Reading a nanobody interface against a bacterial DUF4286 protein

The target is a bacterial protein of the DUF4286 family, and the sequence used here may be a single domain of it. The site is mostly helical, with charged and nonpolar side chains lying close together, and it takes in a little of the neighbouring loops and strand.

Target sequence: MLSYEVTVKVRTDLQAAFERYMREKHIPEIWDTLCFTFIQFEQNEEGHFRTCYQTPKRADYDRYIAAHANALRADFMQHFPDGCEVSRQVFESKQEWRINQ

The binder is a nanobody, a single antibody domain whose framework carries three variable loops, CDR1, CDR2 and CDR3.

Starting design: QVQLVESGGGLVQPGGSLRLSCVASGFTFSSAGNVRMGWFRQAPGKEREGLSLIRVSDGGKTSYSDSVKGRFTISRDNAKNTVYLQMNSLKPEDTAVYYCVALRFSTTPPAEYWGQGTQVTVSS

The two are predicted to dock like this:
Amino acid sequence: MLSYEVTVKVRTDLQAAFERYMREKHIPEIWDTLCFTFIQFEQNEEGHFRTCYQTPKRADYDRYIAAHANALRADFMQHFPDGCEVSRQVFESKQEWRINQ
Amino acid sequence: QVQLVESGGGLVQPGGSLRLSCVASGFTFSSAGNVRMGWFRQAPGKEREGLSLIRVSDGGKTSYSDSVKGRFTISRDNAKNTVYLQMNSLKPEDTAVYYCVALRFSTTPPAEYWGQGTQVTVSS
């Protein structure tokens, strides 16, 4: 399982608009690419956002980067040309524990 | 109550074609907001795989996975509240249960609805 993590520090006056944009447009459009099987969108106590995109297939992540990421990042920059600080990391799952039902 | 009912599955030879249908009830395509309809499949012992999505609530924009692009075509008929998957050039590896899905992004969290599935078997 590969996890693509994007964190965004959003200027306080933009946080409500950013959350709405992510929920209503950006995340649905990323889902539409069929590259990821799980998406989680979170906010911390400082109002900073984290989105985790997961896929079991590295090839699907590579396709997202090659075919879709530039257009989706351009759309983000069109909506939020300033006031956002973005960082991106890729993780590979090493081990998971859960209470199984 | 939203319900999705698939049909059109069956046995077909390699290179053949099938057309799957999914009739939706409990909402109307033309009046729904921010809704995708689409198709997923699951073969025995494999993870569920997304195949195609269509935006039924607006201009009908489509998307396809690489595994089916160029062979499968998704379409809609808003008057019948139905989406279709035209599957051409079928291969043994397309053998799976095919599920219709509806994703409504107008809610928080997004609402997700699944049909019961229809079996497609590609075998000589």

Every structure and outcome here is computed, so the comparisons are predictions of binding and none is a measurement. Residues are numbered sequentially along each chain, without an antibody numbering scheme.

In the starting model, three binder residues converge on target D32. R36 in CDR1 and R55 in CDR2 form salt bridges with it, and framework S63 hydrogen bonds to its backbone. Binder R55 also pairs with target E29, while binder L53 rests against target D32 and L34. From CDR3, L103 lies against target W31, F105 covers target P28 and W31, and T108 hydrogen bonds to target R23. Elsewhere, binder N34 bonds to the backbone of target E24, and framework E47 and D66 meet target P56 and R63 respectively.

A script chooses the substitutions. Each variant is built on the best design so far, called the current lead, and compared with it.

What happens when R36K in CDR1 is combined with F105R in CDR3?

Result: The variant comes out far behind in the prediction, and the model cannot place it reliably on the target. Lysine keeps the charge of R36 but lacks the flat, forked end that arginine offers target D32. Arginine at 105 brings a charge to where a ring covered nonpolar target P28 and W31. Either substitution could be responsible.

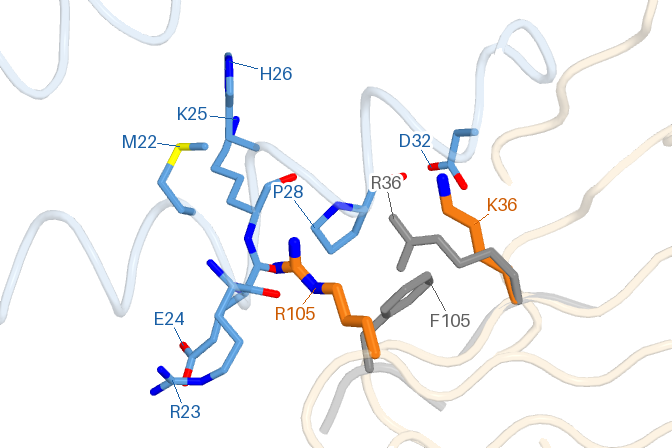
R36K and F105R laid onto the earlier design's pose near target E24, P28 and D32, with old side chains gray, new ones orange and target residues blue. The close-ups each come from a single predicted structure, whose polar contacts are dashed; the text goes by what most predictions agree on, which may be fewer bonds.

What does T107S do in CDR3?

Result: The prediction is about level, and the starting design remains the current lead. Serine keeps threonine's hydroxyl and drops its methyl group. Neither residue makes a lasting contact with the target, which fits the lack of change.

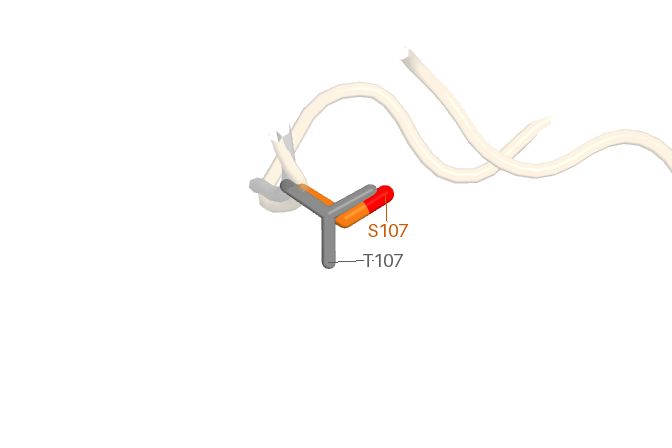
T107S, with no target residue close enough to be drawn.

How does T107S fare together with P109E?

Result: This pair comes out ahead in the prediction, and both substitutions pass into the current lead. Binder S107 now hydrogen bonds to target E24, while position 109 has no steady contact as either proline or glutamate. Elsewhere, binder E49 gains a salt bridge to target K57, binder L53 reaches target W31, and binder S63 settles against target D32. Binder R55 loses its bridge to target E29.

Since T107S alone changes little, the gain appears to need P109E, by itself or with the serine. Proline restricts the backbone, so replacing it may let CDR3 sit differently.

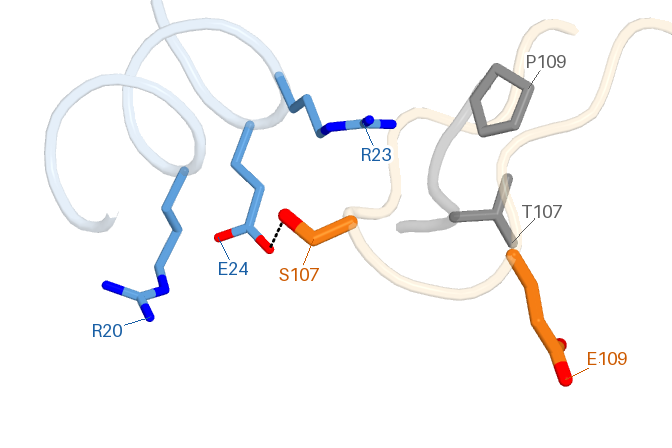
T107S and P109E, with the old binder laid onto the new pose near target R20, R23 and E24.

What about the neighbouring proline, with P110V?

Result: P110V falls behind in the prediction. The proline only grazes target R23, and valine finds no steady contact. Binder S107 trades its hydrogen bond to target E24 for simple packing, and binder S63 stops resting against target D32. This proline may matter mainly for the shape it gives the loop.

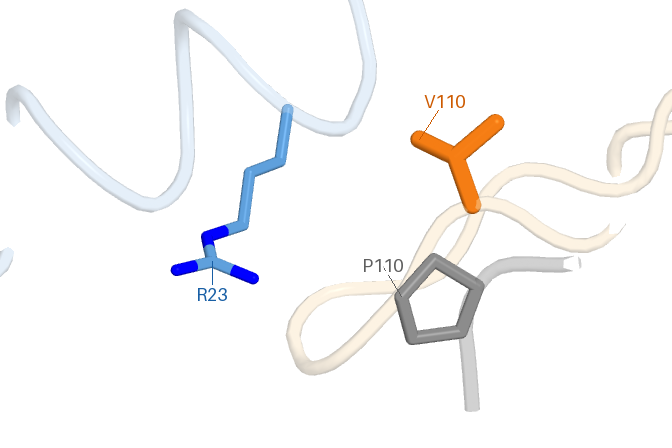
P110V beside target R23.

How does the design respond to F105M?

Result: The prediction puts it far behind the current lead. No dependable bound arrangement emerges. Methionine is hydrophobic, but it is a flexible chain where phenylalanine presents a rigid, flat face to target P28 and W31. Being nonpolar does not seem to be enough here.

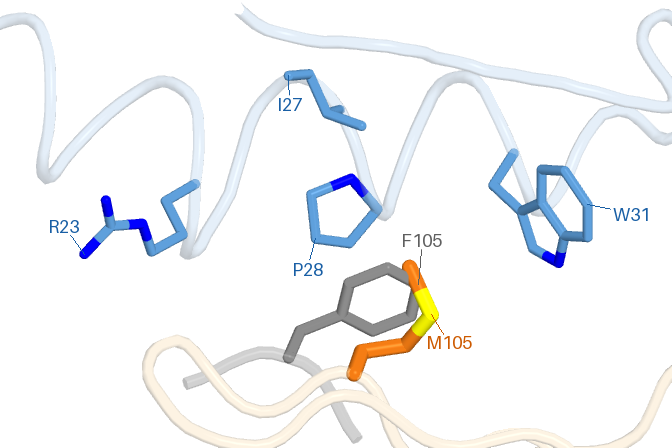
F105M near target R23, I27, P28 and W31.

What follows from pairing L53Y in CDR2 with F105D?

Result: The pair lands far behind in the prediction, with no trustworthy placement on the target. Tyrosine adds bulk where leucine fits against target W31 and L34, and aspartate puts a small, charged group in place of the ring over target P28 and W31. Both are plausible costs, and this variant cannot separate them.

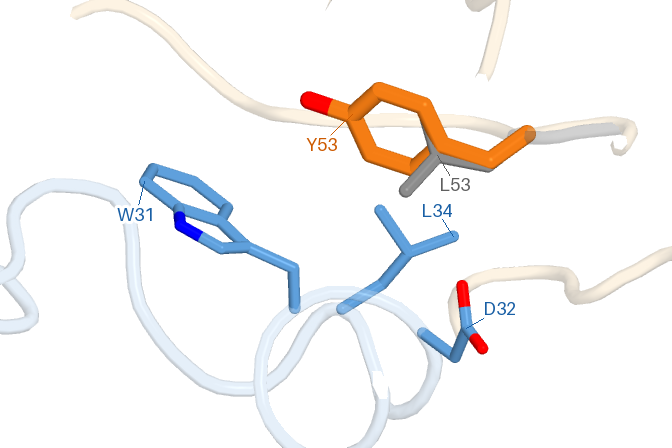
L53Y laid onto the earlier design's pose near target W31, D32 and L34.

What does R55Y do in CDR2?

Result: It comes out far behind in the prediction. Tyrosine still hydrogen bonds to target D32, but the salt bridge is gone. Binder N34 also loses its bond to target E24, binder R36 and E47 lose their packing against target D32 and P56 respectively, and binder D66 ends up near the like charge of target D60. A neutral hydrogen bond appears to be a poor replacement for the charge pair.

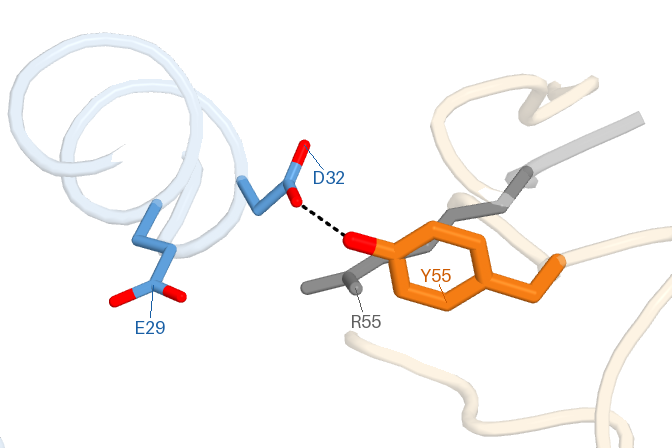
R55Y beside target E29 and D32.

Where do F105P and S107R together leave the design?

Result: They leave it far behind in the prediction, and the model settles on no convincing complex. Proline removes the aromatic face from target P28 and W31 and constrains the backbone. Arginine replaces the small serine bonded to target E24, close to positively charged target R20 and R23. F105M suggests that losing the ring could suffice, though S107R is not tested alone.

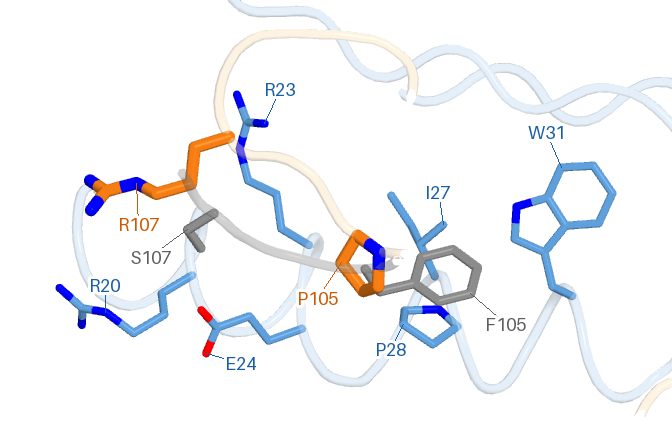
F105P and S107R laid onto the earlier design's pose near target R23, E24, P28 and W31.

How do R55K and F105H fare as a pair?

Result: This variant trails far behind in the prediction and cannot be positioned with confidence. Each substitution preserves something, a positive charge at 55 and a ring at 105. However, lysine offers target D32 a different bonding geometry, and histidine is smaller and more polar than phenylalanine. Their shares of the loss are unknown.

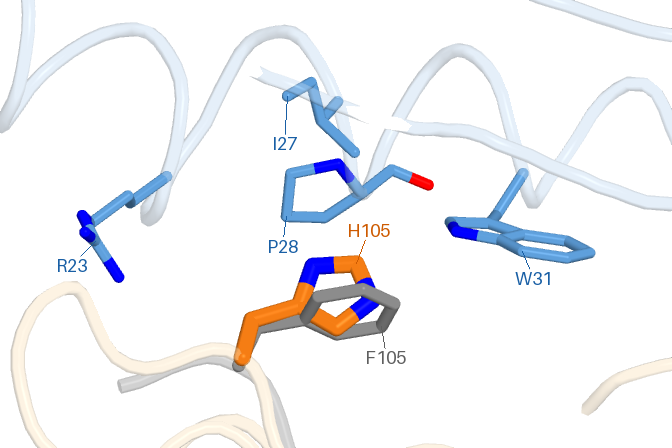
F105H laid onto the earlier design's pose near target I27, P28 and W31.

What happens with S106Q and S107Y in CDR3?

Result: The variant runs about even in the prediction and is not carried forward. Position 106 goes from brushing target R23 to brushing target E24. Tyrosine at 107 spreads across target E19, R20, R23 and E24, with a backbone hydrogen bond to E24. The broader contact brings no predicted advantage, perhaps because covering charged side chains also displaces their water.

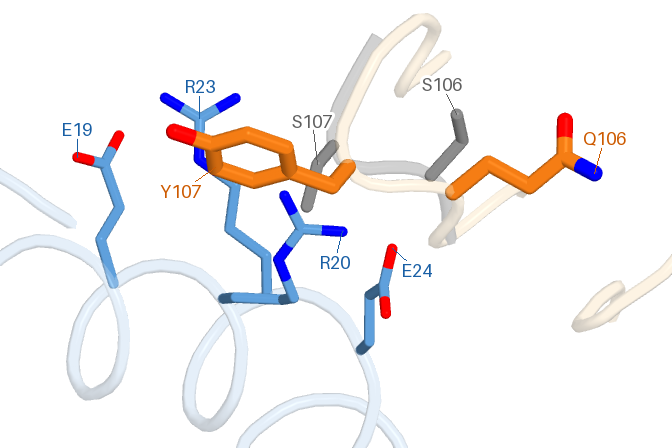
S106Q and S107Y near target E19, R20, R23 and E24.

What is the effect of R55W?

Result: Tryptophan comes out far behind in the prediction. Where arginine paired with target D32, the large neutral ring holds no steady contact, and binder S63 loses its packing against D32 as well. Together with R55Y, this suggests that an aromatic ring cannot stand in for arginine beside this acid.

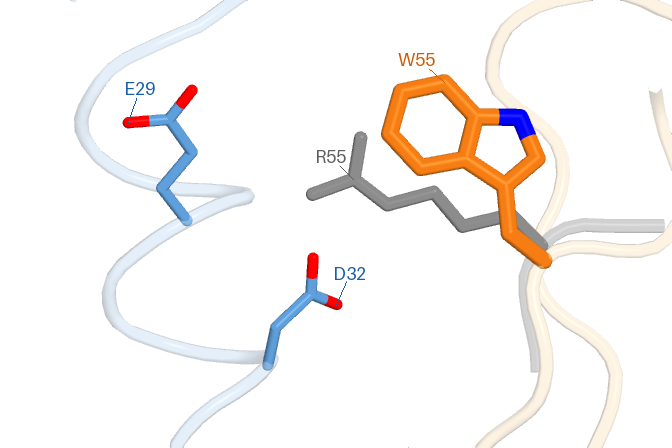
R55W beside target E29 and D32.

How does S107N compare?

Result: It roughly ties in the prediction, so serine stays. Asparagine lies against target R20, R23 and E24 and hydrogen bonds to R23, where serine bonded to E24. Position 107 seems able to exchange polar partners at little cost.

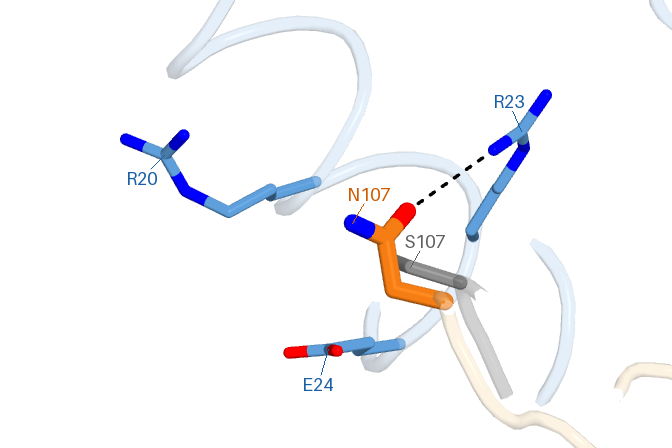
S107N near target R20, R23 and E24.

What does F105Y do?

Result: The variant drops far behind in the prediction, without a reliable bound structure. Tyrosine keeps the whole ring and adds only a hydroxyl. The surface around target P28 and W31 may have no room or no bonding partner for that group, though without a dependable structure this remains an inference.

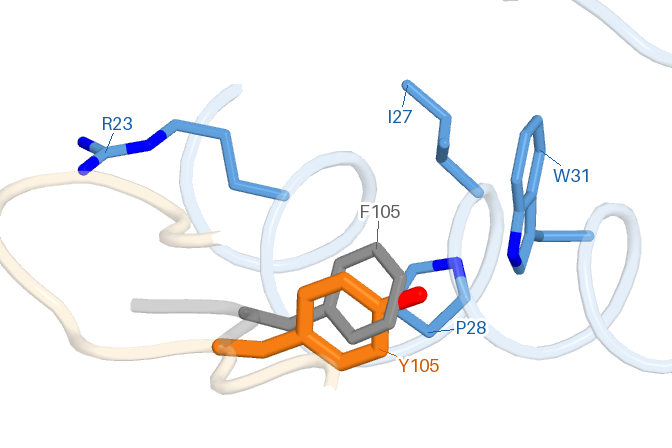
F105Y near target R23, I27, P28 and W31.

And how does F105I fare?

Result: Isoleucine comes out behind in the prediction, though by less than methionine or tyrosine. It keeps contact with target P28 and picks up target E24, but leaves target W31. Binder S107 gains contacts with target R23 and E24, while binder L53, E47 and E49 lose theirs with target W31, P56 and K57 respectively. A compact, branched hydrophobe apparently does part of phenylalanine's job without spanning the same surface.

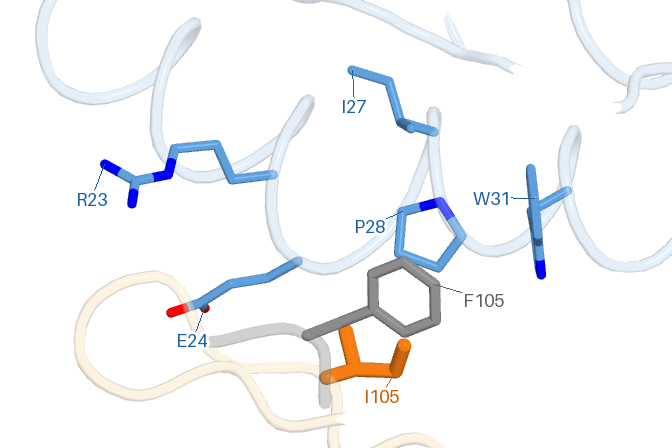
F105I near target E24, I27, P28 and W31.

What comes of A111S in CDR3?

Result: A111S comes out far ahead in the prediction and joins T107S and P109E in the current lead. Neither alanine nor serine holds a contact with the target. Binder F105 now extends onto target I27, and binder S107 gives up its hydrogen bond to target E24. The serine may adjust the loop so that F105 sits better, but the contacts alone do not explain so large a gain.

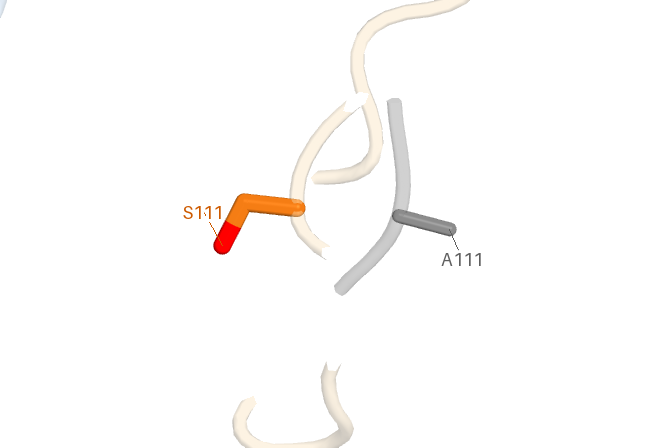
A111S, with no target residue near enough to appear.

What happens when R36K is paired with L53K?

Result: The prediction places the pair far behind, and no credible complex forms in the model. In the current lead, binder R36 lies against target P28 and D32 and forms a salt bridge with the latter, while binder L53 touches target W31 and L34. Lysine may reproduce the first arrangement poorly, and it brings a charge into the second, which is nonpolar.

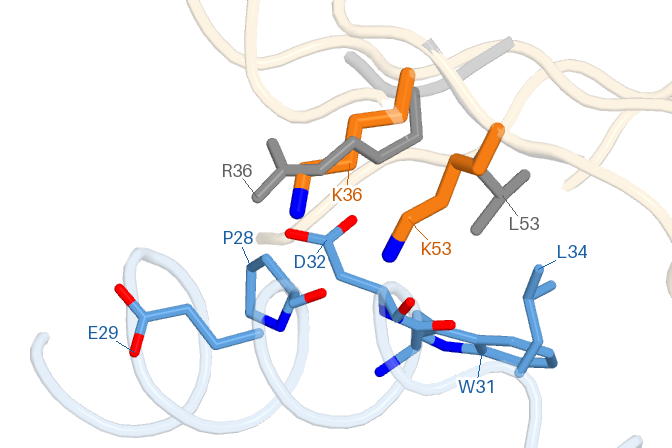
R36K and L53K laid onto the earlier design's pose near target P28, W31, D32 and L34.

How do R36I and L53V compare with the current lead?

Result: They finish far behind in the prediction. Isoleucine retains the contact with target P28 but loses the salt bridge to target D32. The shorter valine touches target D32 and L34 and no longer reaches W31, and binder S63 loses its packing against D32. A charge pair and a hydrophobic contact vanish together, so neither can be singled out.

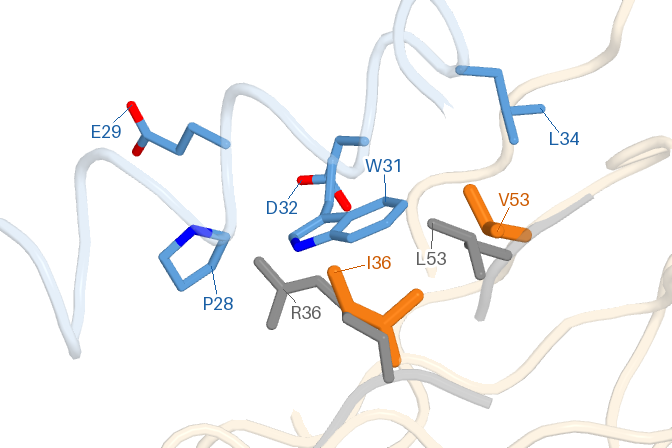
R36I and L53V near target P28, W31, D32 and L34.

What about R36F with L53Y?

Result: This combination comes out far behind in the prediction, with its position on the target left uncertain. Phenylalanine cannot form a salt bridge with target D32, and tyrosine may crowd the space beside target W31 and L34. Either or both could account for the loss.

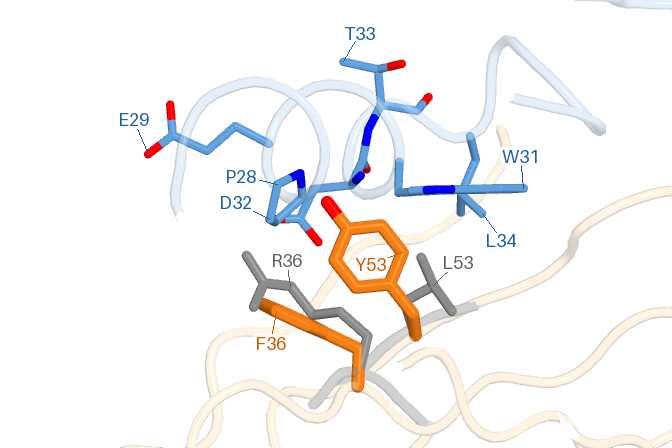
R36F and L53Y laid onto the earlier design's pose near target P28, W31, D32 and L34.

What do S106M and S107V do together?

Result: The variant falls behind in the prediction, and both serines stay. Position 106 skims target R23 and position 107 rests against it, both before and after, so the contacts do not explain the difference. Nonpolar side chains may simply be less suited to this charged part of the site.

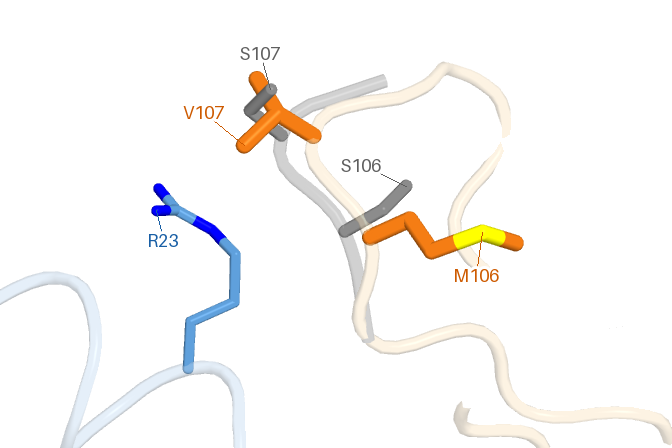
S106M and S107V beside target R23.

The best design overall carries T107S, P109E and A111S, all in CDR3. It comes out far ahead of the start in the prediction, and its modelled interface is confident.

Final design: QVQLVESGGGLVQPGGSLRLSCVASGFTFSSAGNVRMGWFRQAPGKEREGLSLIRVSDGGKTSYSDSVKGRFTISRDNAKNTVYLQMNSLKPEDTAVYYCVALRFSSTEPSEYWGQGTQVTVSS

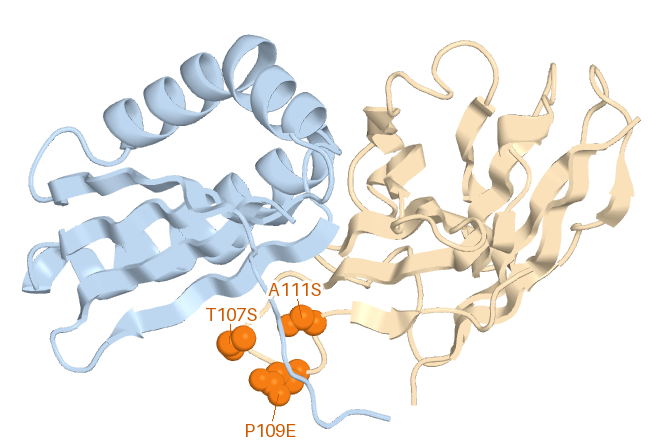
The whole final complex, with the target pale blue, the binder pale orange and the side chains changed by T107S, P109E and A111S as orange spheres.

For this target, the predictions favor a binder that covers the nonpolar patch of target I27, P28, W31 and L34 while pairing with the charge of target D32. Phenylalanine at binder position 105 is the clearest preference, since methionine, tyrosine and isoleucine each fall behind on their own. Binder L53 and L103 join it around target W31. Beside target D32, the predictions favor arginine at binder position 55 over aromatic replacements, with binder R36 supplying another salt bridge. The case for R36 and L53 is less direct because neither is changed alone, and the contacts of binder N34, E47, S63 and L103 go untested.

Further along CDR3, the predictions favor E109 alongside S107, proline at 110 and serine at 111, probably through their effect on loop shape. Positions 106 and 107 tolerate the side chains tried that can hydrogen bond, while the nonpolar methionine and valine pair falls behind. The changes to avoid, as far as predicted binding goes, are replacing F105, removing either arginine from target D32, and bringing charge or extra bulk against target W31.